A binder to the imidazole glycerol phosphate synthase subunit HisH from Actinomycetes faced a chemically mixed site, where nonpolar side chains on strands and a helix lay beside loops with exposed backbone and charged groups. The problem was to cover the nonpolar surface while supplying partners for polar groups that would lose their water.

Target sequence: MIPHMGWNTVDAAPGSQLFAGLDAGTRFYFVHSYAVQKWELETPGESPIAPPLVTWATHHVPFVAAVENGPLAATQFHPEKSGDAGAVLLSNWVKGIS

Starting binder, an 89-residue miniprotein: QKLSKEEREMRRRIREFLRLIARQIRLSLGEEVEEDEELTEKDFDRLEEFGMFAVDSKSKKRIVKSAKSPDEMFEKFKKFYRKVYYEDQ

In silico complex, binder last:
């Protein structure tokens, strides 16, 4: 469990649509009680989902900050609380594949 | 009320996306991940710490157009993906 409250940067996945046009120093607001520290697909059979793009950040240890799978996405940070950076990210998602 | 083929496929992808993330959270917390297990309210509480963009194309357009703020938009996304998850397809 890795509590995190504050602003931090991310290491955007190559080819990310969410982070398009945002530079490496861009900060997002995080407030979470735990973090996903490992990204492992456990598939005893075939998975219906192709592996997504994974964006990492660091708060004491590396953790998953965002995941993108086509039009579907999840962020550990809160775009709605991340000011201009959050607005750009939301706009990128709205403009993206539906 | 009838969903198109594309809508049914996207809702299936939404359910699998939710499961994928919930499984990764459980795994990172040292919990067991079992095949075919349903998500619990604890899993959904964990998912709520994420900004979840898990909507189909029609719902995306409707929610983005109707939400009065980004906060309201994400509340509507949450209601949508919970509904999709509990619909037995």

All structures were models, and calculation rather than experiment decided whether a change strengthened binding, weakened it or left it alone. Each mutant was made from and compared with the template, the best design up to that point. Mutations always refer to the binder.

## Mutant 1: S28N/E49D/P70F

In the starting binder, Ser28 hydrogen-bonded to the backbone of target Gln37 and Lys38, Glu49 bonded to target Ser33, and Pro70 rested against target Glu80. Predicted binding was much weaker after the three mutations. Asn28 kept the serine's contacts, Asp49 bonded to target Tyr34 instead, and Phe70 additionally reached target Leu90. These contacts did not identify a cause.

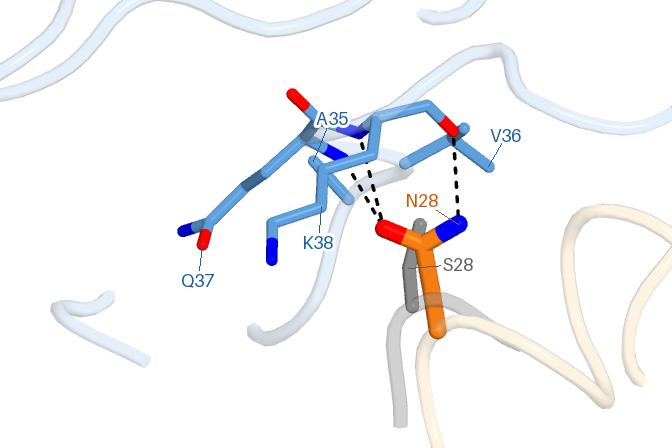
S28N beside target Ala35 to Lys38, with the old side chain gray, the new one orange and target residues blue. Dashes in these pictures mark polar contacts in a single prediction; the discussion ignores those that don't recur across predictions.

## Mutant 2: G51K/M52F/Y81F

Gly51, in the binder's strand, paired with the backbone of target Thr75, Met52 lay on target Ala74, and Tyr81 had no steady contact. The mutations were predicted to destabilize the complex. Phe52 still covered Ala74, and Lys51 added a salt bridge to target Glu80, but the binder's first helix lost contacts with target Tyr34, Ile49 and Asn69, which may have outweighed the gain.

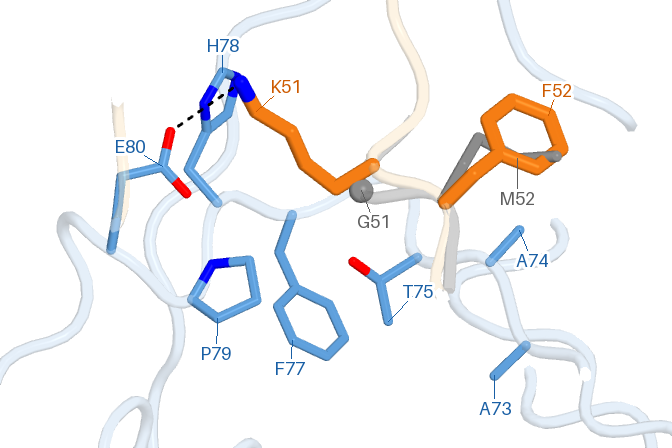
G51K and M52F with target Ala73 to Thr75 and Phe77 to Glu80.

## Mutant 3: R13Q/E16G/A54G

On the first helix, Arg13 hydrogen-bonded to target Asn69 and Glu16 lay against target Pro48 and Ile49; the loop residue Ala54 grazed target Leu72 and Ala73. This mutant had far weaker predicted binding. All three replacements made only glancing contact, and glycine, with its flexible backbone, may also have loosened the helix.

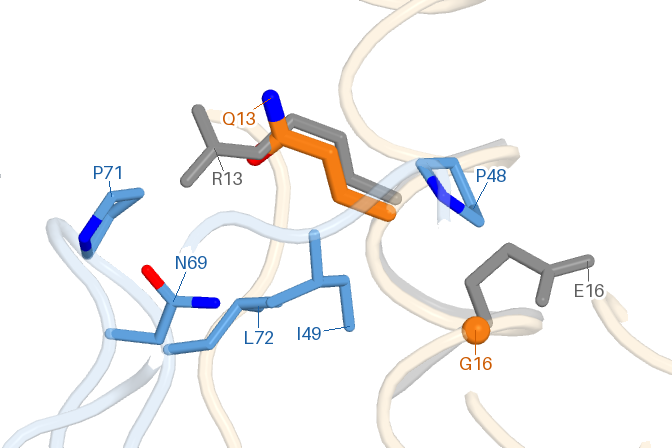
R13Q and E16G near target Pro48, Ile49, Asn69, Pro71 and Leu72.

## Mutant 4: Q24N/S28N/G51R

Gln24 touched target Trp39 and bonded to the backbone of target Glu40. Ser28 bonded to the same target loop at Gln37 and Lys38, and Gly51 paired with target Thr75. Predicted binding was stronger, and this mutant became the template.

Asn24 bonded to the target backbone at both Glu40 and Leu41, and Asn28 at Ala35 and Gln37. Arg51 kept the strand pairing while adding a hydrogen bond to target His78 and a salt bridge to Glu80. Short amides plausibly suited the loop's exposed peptide groups, and arginine the nearby acid. No mutation could be credited alone, particularly as Asn28 and a cation at 51 had each appeared in a mutant with weaker predicted binding.

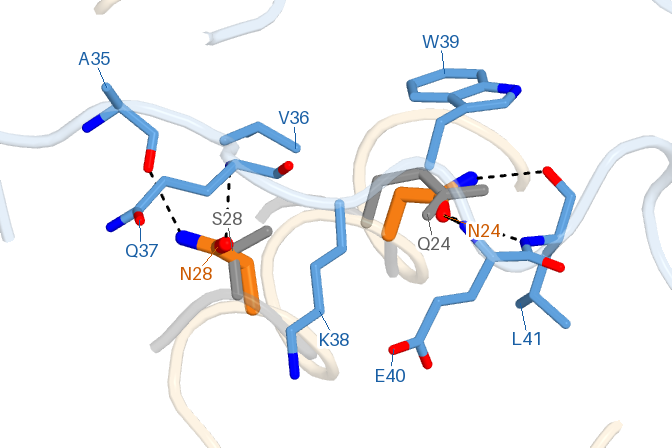
Q24N and S28N along target Ala35 to Leu41.

## Mutant 5: R13I/E16A/F53V

Arg13 and Glu16 both touched target Ile49 in the new template, while Phe53 paired with the backbone of target Ala73 and contacted target Leu90 and Trp93. The changes were predicted to destabilize the complex greatly. Ile13 and Ala16 still reached Ile49, but Val53 kept only the pairing and the Trp93 contact. Valine was probably too small to bridge the target's strand and helix.

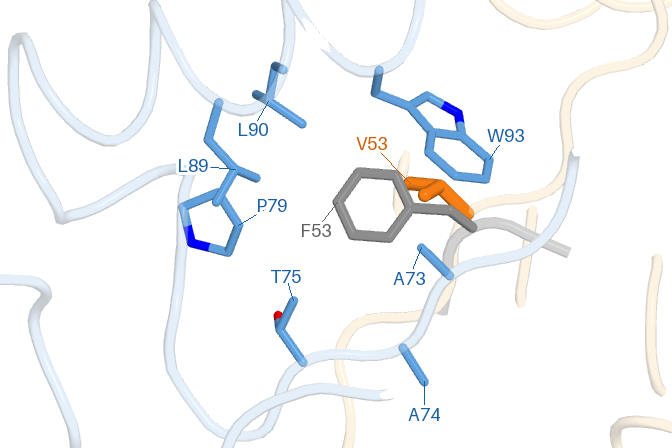
F53V among target Ala73 to Thr75, Pro79, Leu89, Leu90 and Trp93.

## Mutant 6: R13L/L20Y/E49D

Arg13 lay on target Ile49, Leu20 sat among target Trp39, Leu41, Glu42 and Pro52, and Glu49 bonded to target Ser33 and Gln76. Predicted binding became much weaker. Leu13 made little contact, Asp49 kept bonds to the target backbone, and Tyr20 bonded to Leu41 but lost Glu42 and Pro52. The rigid ring may have fitted this recess less well than leucine.

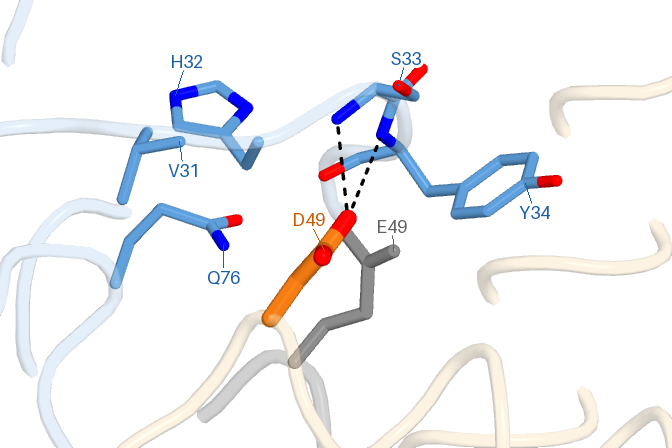
E49D with target Val31 to Tyr34 and Gln76.

## Mutant 7: R12N/E49K/K60Y

Arg12 had no steady contact, and Glu49 engaged target His32 to Tyr34 and Gln76. Lys60, on the third helix, touched target Trp93, Val94 and Ile97 and bonded to the backbone of the first two. The combination was predicted to stabilize the complex and was carried forward as the template.

Asn12 remained out of contact, Lys49 retained only its backbone bond to Gln76, and Tyr60 covered the same three residues as lysine without the hydrogen bonds. An aromatic ring may have suited that nonpolar patch better than a charged chain, although its effect was not isolated. The polar contacts given up were evidently dispensable in this combination.

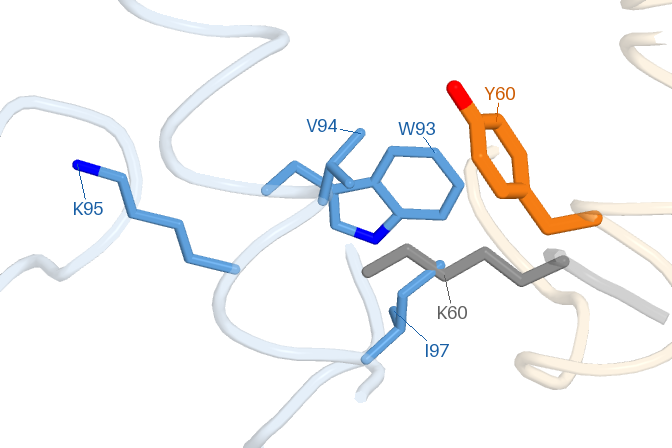
K60Y against target Trp93, Val94, Lys95 and Ile97.

## Mutant 8: I21V/N24D/R51Q

Ile21 brushed target Trp39 and Ala74, Asn24 bonded to the backbone of target Glu40 and Leu41, and Arg51 formed its salt bridge with target Glu80. Far weaker binding was predicted. Val21 stayed peripheral and Asp24 kept the bonds, but Gln51 lost the salt bridge. Removing a cation and adding an anion, both near target glutamates, probably worsened the electrostatic match.

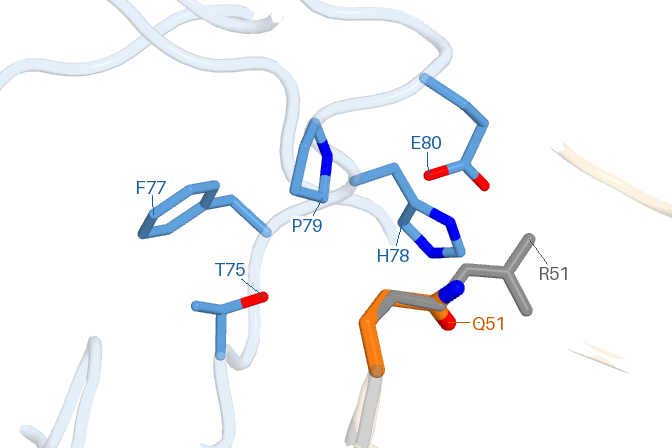
R51Q with target Thr75 and Phe77 to Glu80.

## Mutant 9: L20N/R23D/N24V

Leu20 contacted target Trp39, Leu41, Glu42 and Pro52, Arg23 grazed Leu41, and Asn24 bonded to that loop's backbone. Predicted binding was weaker. Asn20 retained only Leu41, Asp23 had no steady contact, and Val24 packed without hydrogen bonding. The mutations in effect exchanged the polar and nonpolar positions, probably to the detriment of both.

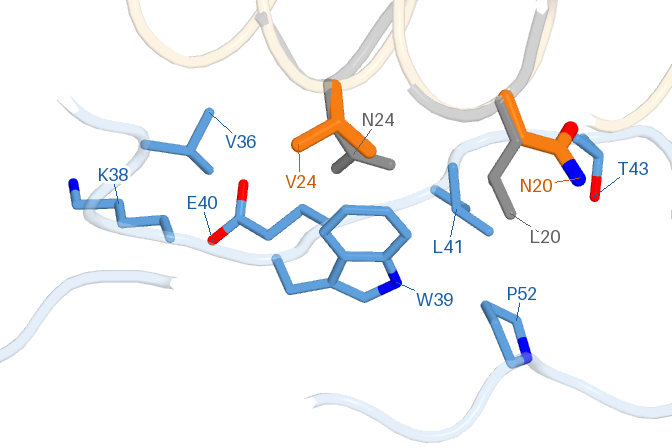
N24V and L20N near target Val36, Lys38 to Leu41, Thr43 and Pro52.

## Mutant 10: N24F/F50N/F53Y

Asn24 bonded to target Glu40 and Leu41, Phe50 lay on target Val36 and Ala74 to Gln76, and Phe53 contacted target Ala73, Pro79, Leu90 and Trp93. The mutations were predicted to destabilize the complex severely, and no reliable binding geometry emerged. New contacts could not be assigned, though polar groups at both phenylalanine sites may have been costly to bury.

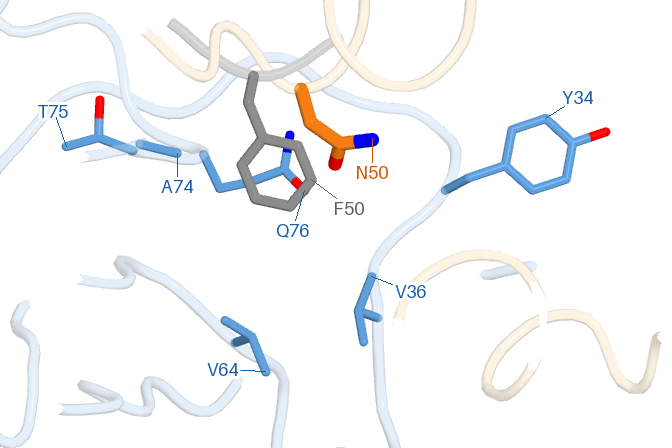
F50N, overlaid on the template's pose, with target Tyr34, Val36, Val64 and Ala74 to Gln76.

## Mutant 11: N24Y/I25T/L27N

Along the first helix, Asn24 bonded to target Glu40 and Leu41, Ile25 skimmed target Val36, and Leu27 rested on Leu41. Predicted binding was far weaker, and the model could not place the binder with confidence. Loss of the amide and of two nonpolar side chains was a possible explanation.

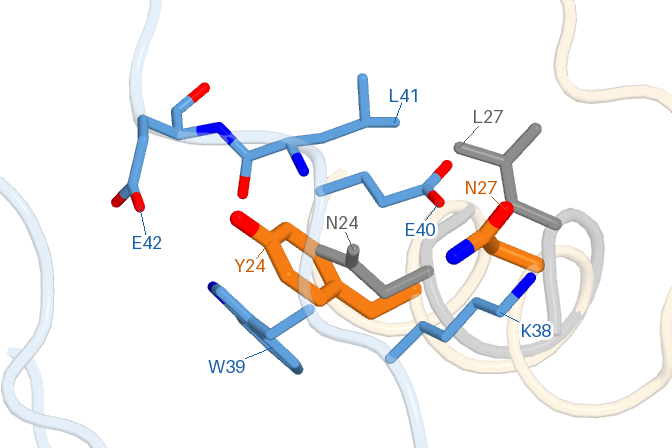
N24Y and L27N, overlaid on the template's pose, beside target Lys38 to Glu42.

## Mutant 12: R51F/Y60F/F74R

Arg51 paired its charge with target Glu80, which Phe74 only grazed, and Tyr60 covered target Trp93, Val94 and Ile97. This set was predicted to destabilize the complex substantially. Phe60 kept the tyrosine's contacts, and the salt bridge passed from position 51 to Arg74, while binder Phe77 lost target Trp93. A charge supplied from the fourth helix apparently did not compensate, perhaps because it disturbed the binder's packing.

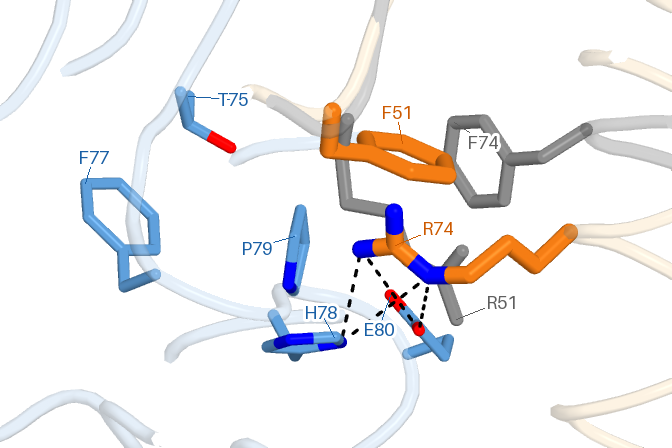
R51F and F74R with target Thr75 and Phe77 to Glu80.

## Mutant 13: N24Q/N28S/F53Q

Asn24 and Asn28 bonded to the target backbone between Ala35 and Leu41, and Phe53 reached from target Ala73 to Pro79, Leu90 and Trp93. With two starting residues restored and the ring replaced, predicted binding was much weaker. Gln24 and Ser28 kept most of the bonds, whereas Gln53 lost Pro79 and Leu90, making the missing ring the likelier cause.

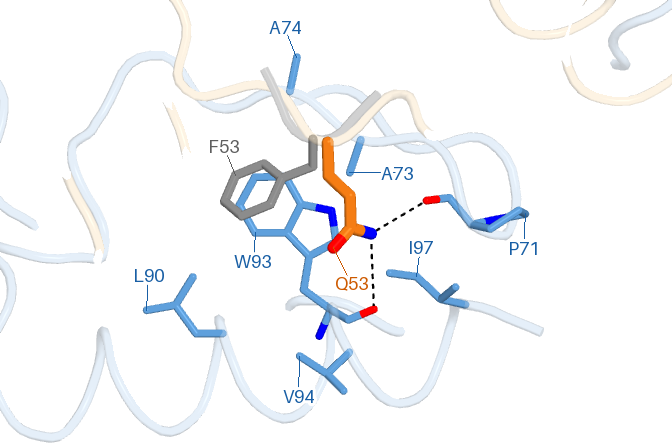
F53Q with target Pro71, Ala73, Ala74, Leu90, Trp93, Val94 and Ile97.

## Mutant 14: N24G/N28Y/F50Y

Asn24 and Asn28 supplied hydrogen bonds to the target's Ala35 to Leu41 loop, and Phe50 lay on target Val36 and Ala74 to Gln76. A large destabilization of the complex was predicted. Neither Gly24 nor Tyr28 bonded to the loop, and Tyr50 left the target strand for Tyr34 to Val36, suggesting that its hydroxyl was poorly accommodated at the original site.

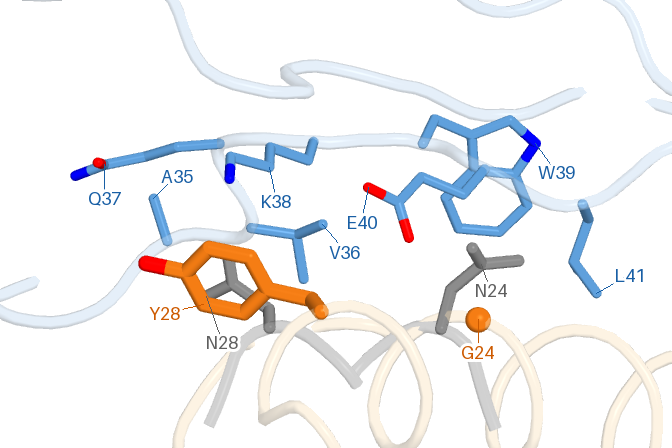
N28Y and N24G along target Ala35 to Leu41.

## Mutant 15: R13F/F50L/D71E

Arg13 touched target Ile49 and bonded to both side chain and backbone of target Asn69. Phe50 covered target Val36 and Ala74 to Gln76, and Asp71 sat near the like charge of target Glu80. Predicted binding was far weaker. The binder shifted, with Phe13 retaining only Ile49, Leu50 only Gln76, and Glu71 lying against Glu80. Lost anchoring and continued repulsion may both have contributed.

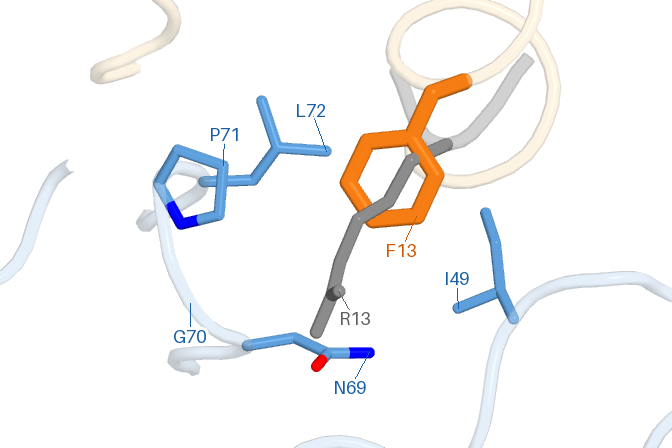
R13F with target Ile49 and Asn69 to Leu72.

## Mutant 16: R13N/N24W/P70F

Arg13 bonded to target Asn69, Asn24 bonded to target Glu40 and Leu41, and Pro70 touched target Glu80. These mutations were predicted to destabilize the complex markedly. Positions 13 and 24 lost their bonds, while Phe70 reached target Leu90. Trp24 extended to target Pro52 but apparently displaced binder Leu20, which lost target Trp39, Leu41 and Glu42.

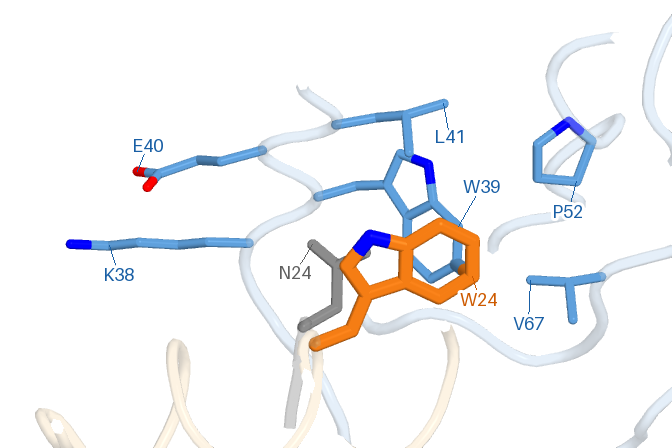
N24W with target Lys38 to Leu41, Pro52 and Val67.

## Mutant 17: L27N/F50S/F53E

Leu27 rested on target Leu41, and Phe50 and Phe53 covered the target's Ala73 to Gln76 segment and its nonpolar neighbours. Much weaker binding was predicted, with no trustworthy arrangement of the two chains. Three polar replacements presumably removed too much hydrophobic surface.

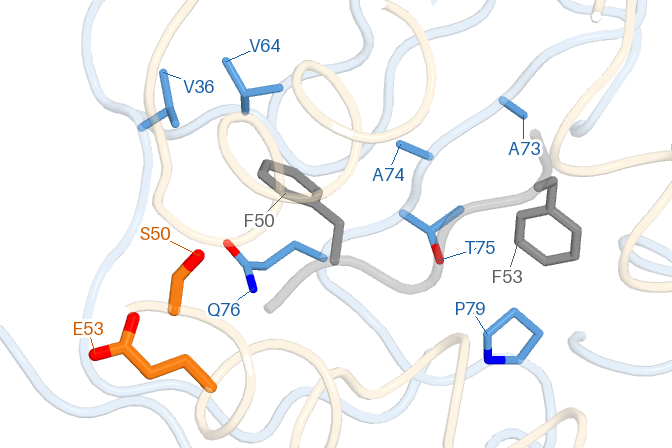
F53E and F50S, overlaid on the template's pose, with target Val36, Val64, Ala73 to Gln76 and Pro79.

## Mutant 18: K42E/R51F/F77S

Lys42 had no steady contact, Arg51 engaged target Thr75 and His78 to Glu80, and Phe77 touched target Trp93. Predicted binding proved far weaker. Neither Glu42 nor Ser77 held a target contact, and the binder moved. Phe51 gave up the strand pairing and salt bridge for target Val36, Val64, Ala74 and Thr75, apparently competing with binder Phe50, which lost Ala74.

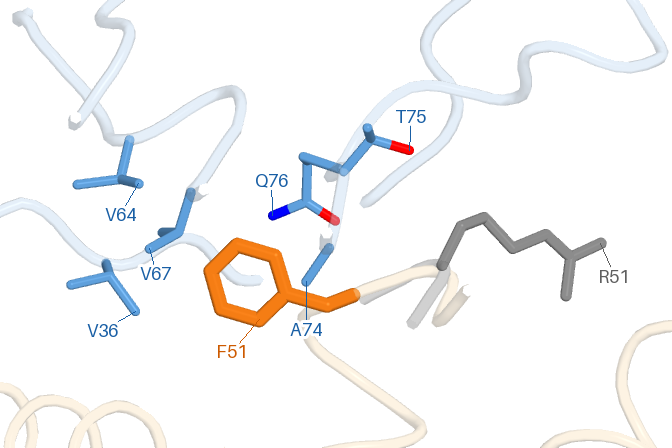
R51F, with the template overlaid on the new pose, near target Val36, Val64, Val67 and Ala74 to Gln76.

## Mutant 19: M52L/P70F/F77S

Met52 lay on target Ala74, Pro70 on target Glu80 and Phe77 on target Trp93. The mutant complex was predicted to be greatly destabilized. Leu52 kept its contact and Phe70 added target Leu90, but Ser77 no longer reached Trp93. Losing that ring, or the proline, may also have disturbed the binder's fourth helix.

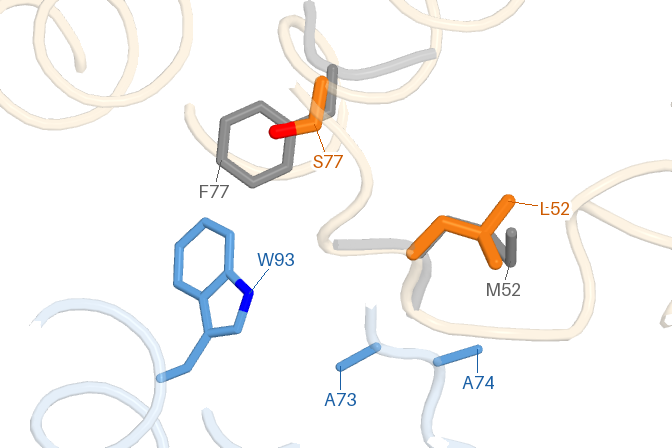
M52L and F77S with target Ala73, Ala74 and Trp93.

## The final design

Mutant 7 was the best design overall. It carried R12N/Q24N/S28N/E49K/G51R/K60Y, had a confidently modelled interface, and showed far stronger predicted binding than the starting binder.

Final sequence: QKLSKEEREMRNRIREFLRLIARNIRLNLGEEVEEDEELTEKDFDRLEKFRMFAVDSKSYKRIVKSAKSPDEMFEKFKKFYRKVYYEDQ

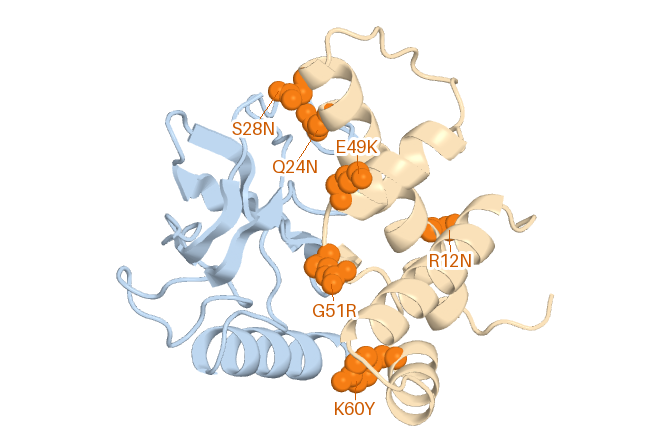
The final complex, with the target pale blue, the binder pale orange and side chains that differ from the start as orange spheres.

## What the target asked of a binder

Because mutations came in groups, preferences at single positions remained inferences. The predictions favored a binder strand pairing with target Ala73 and Thr75, with phenylalanines at binder positions 50 and 53 covering nonpolar surface and arginine at 51 meeting target Glu80. Aromatic residues at binder positions 60 and 77 suited the target helix around Trp93.

On the binder's first helix, the favored pattern was short neutral amides at 24 and 28 for the target's loop backbone, leucine at 20 near target Trp39, and arginine at 13 reaching target Asn69. Binder Phe17, never varied, covered target Leu72 to Ala74.

The predictions disfavored smaller or more polar residues at binder positions 50, 53 and 77, aromatic rings at 24, 51 and 70, and new acidic groups near the target's glutamates. An added contact seldom appeared to repay the loss of an established one.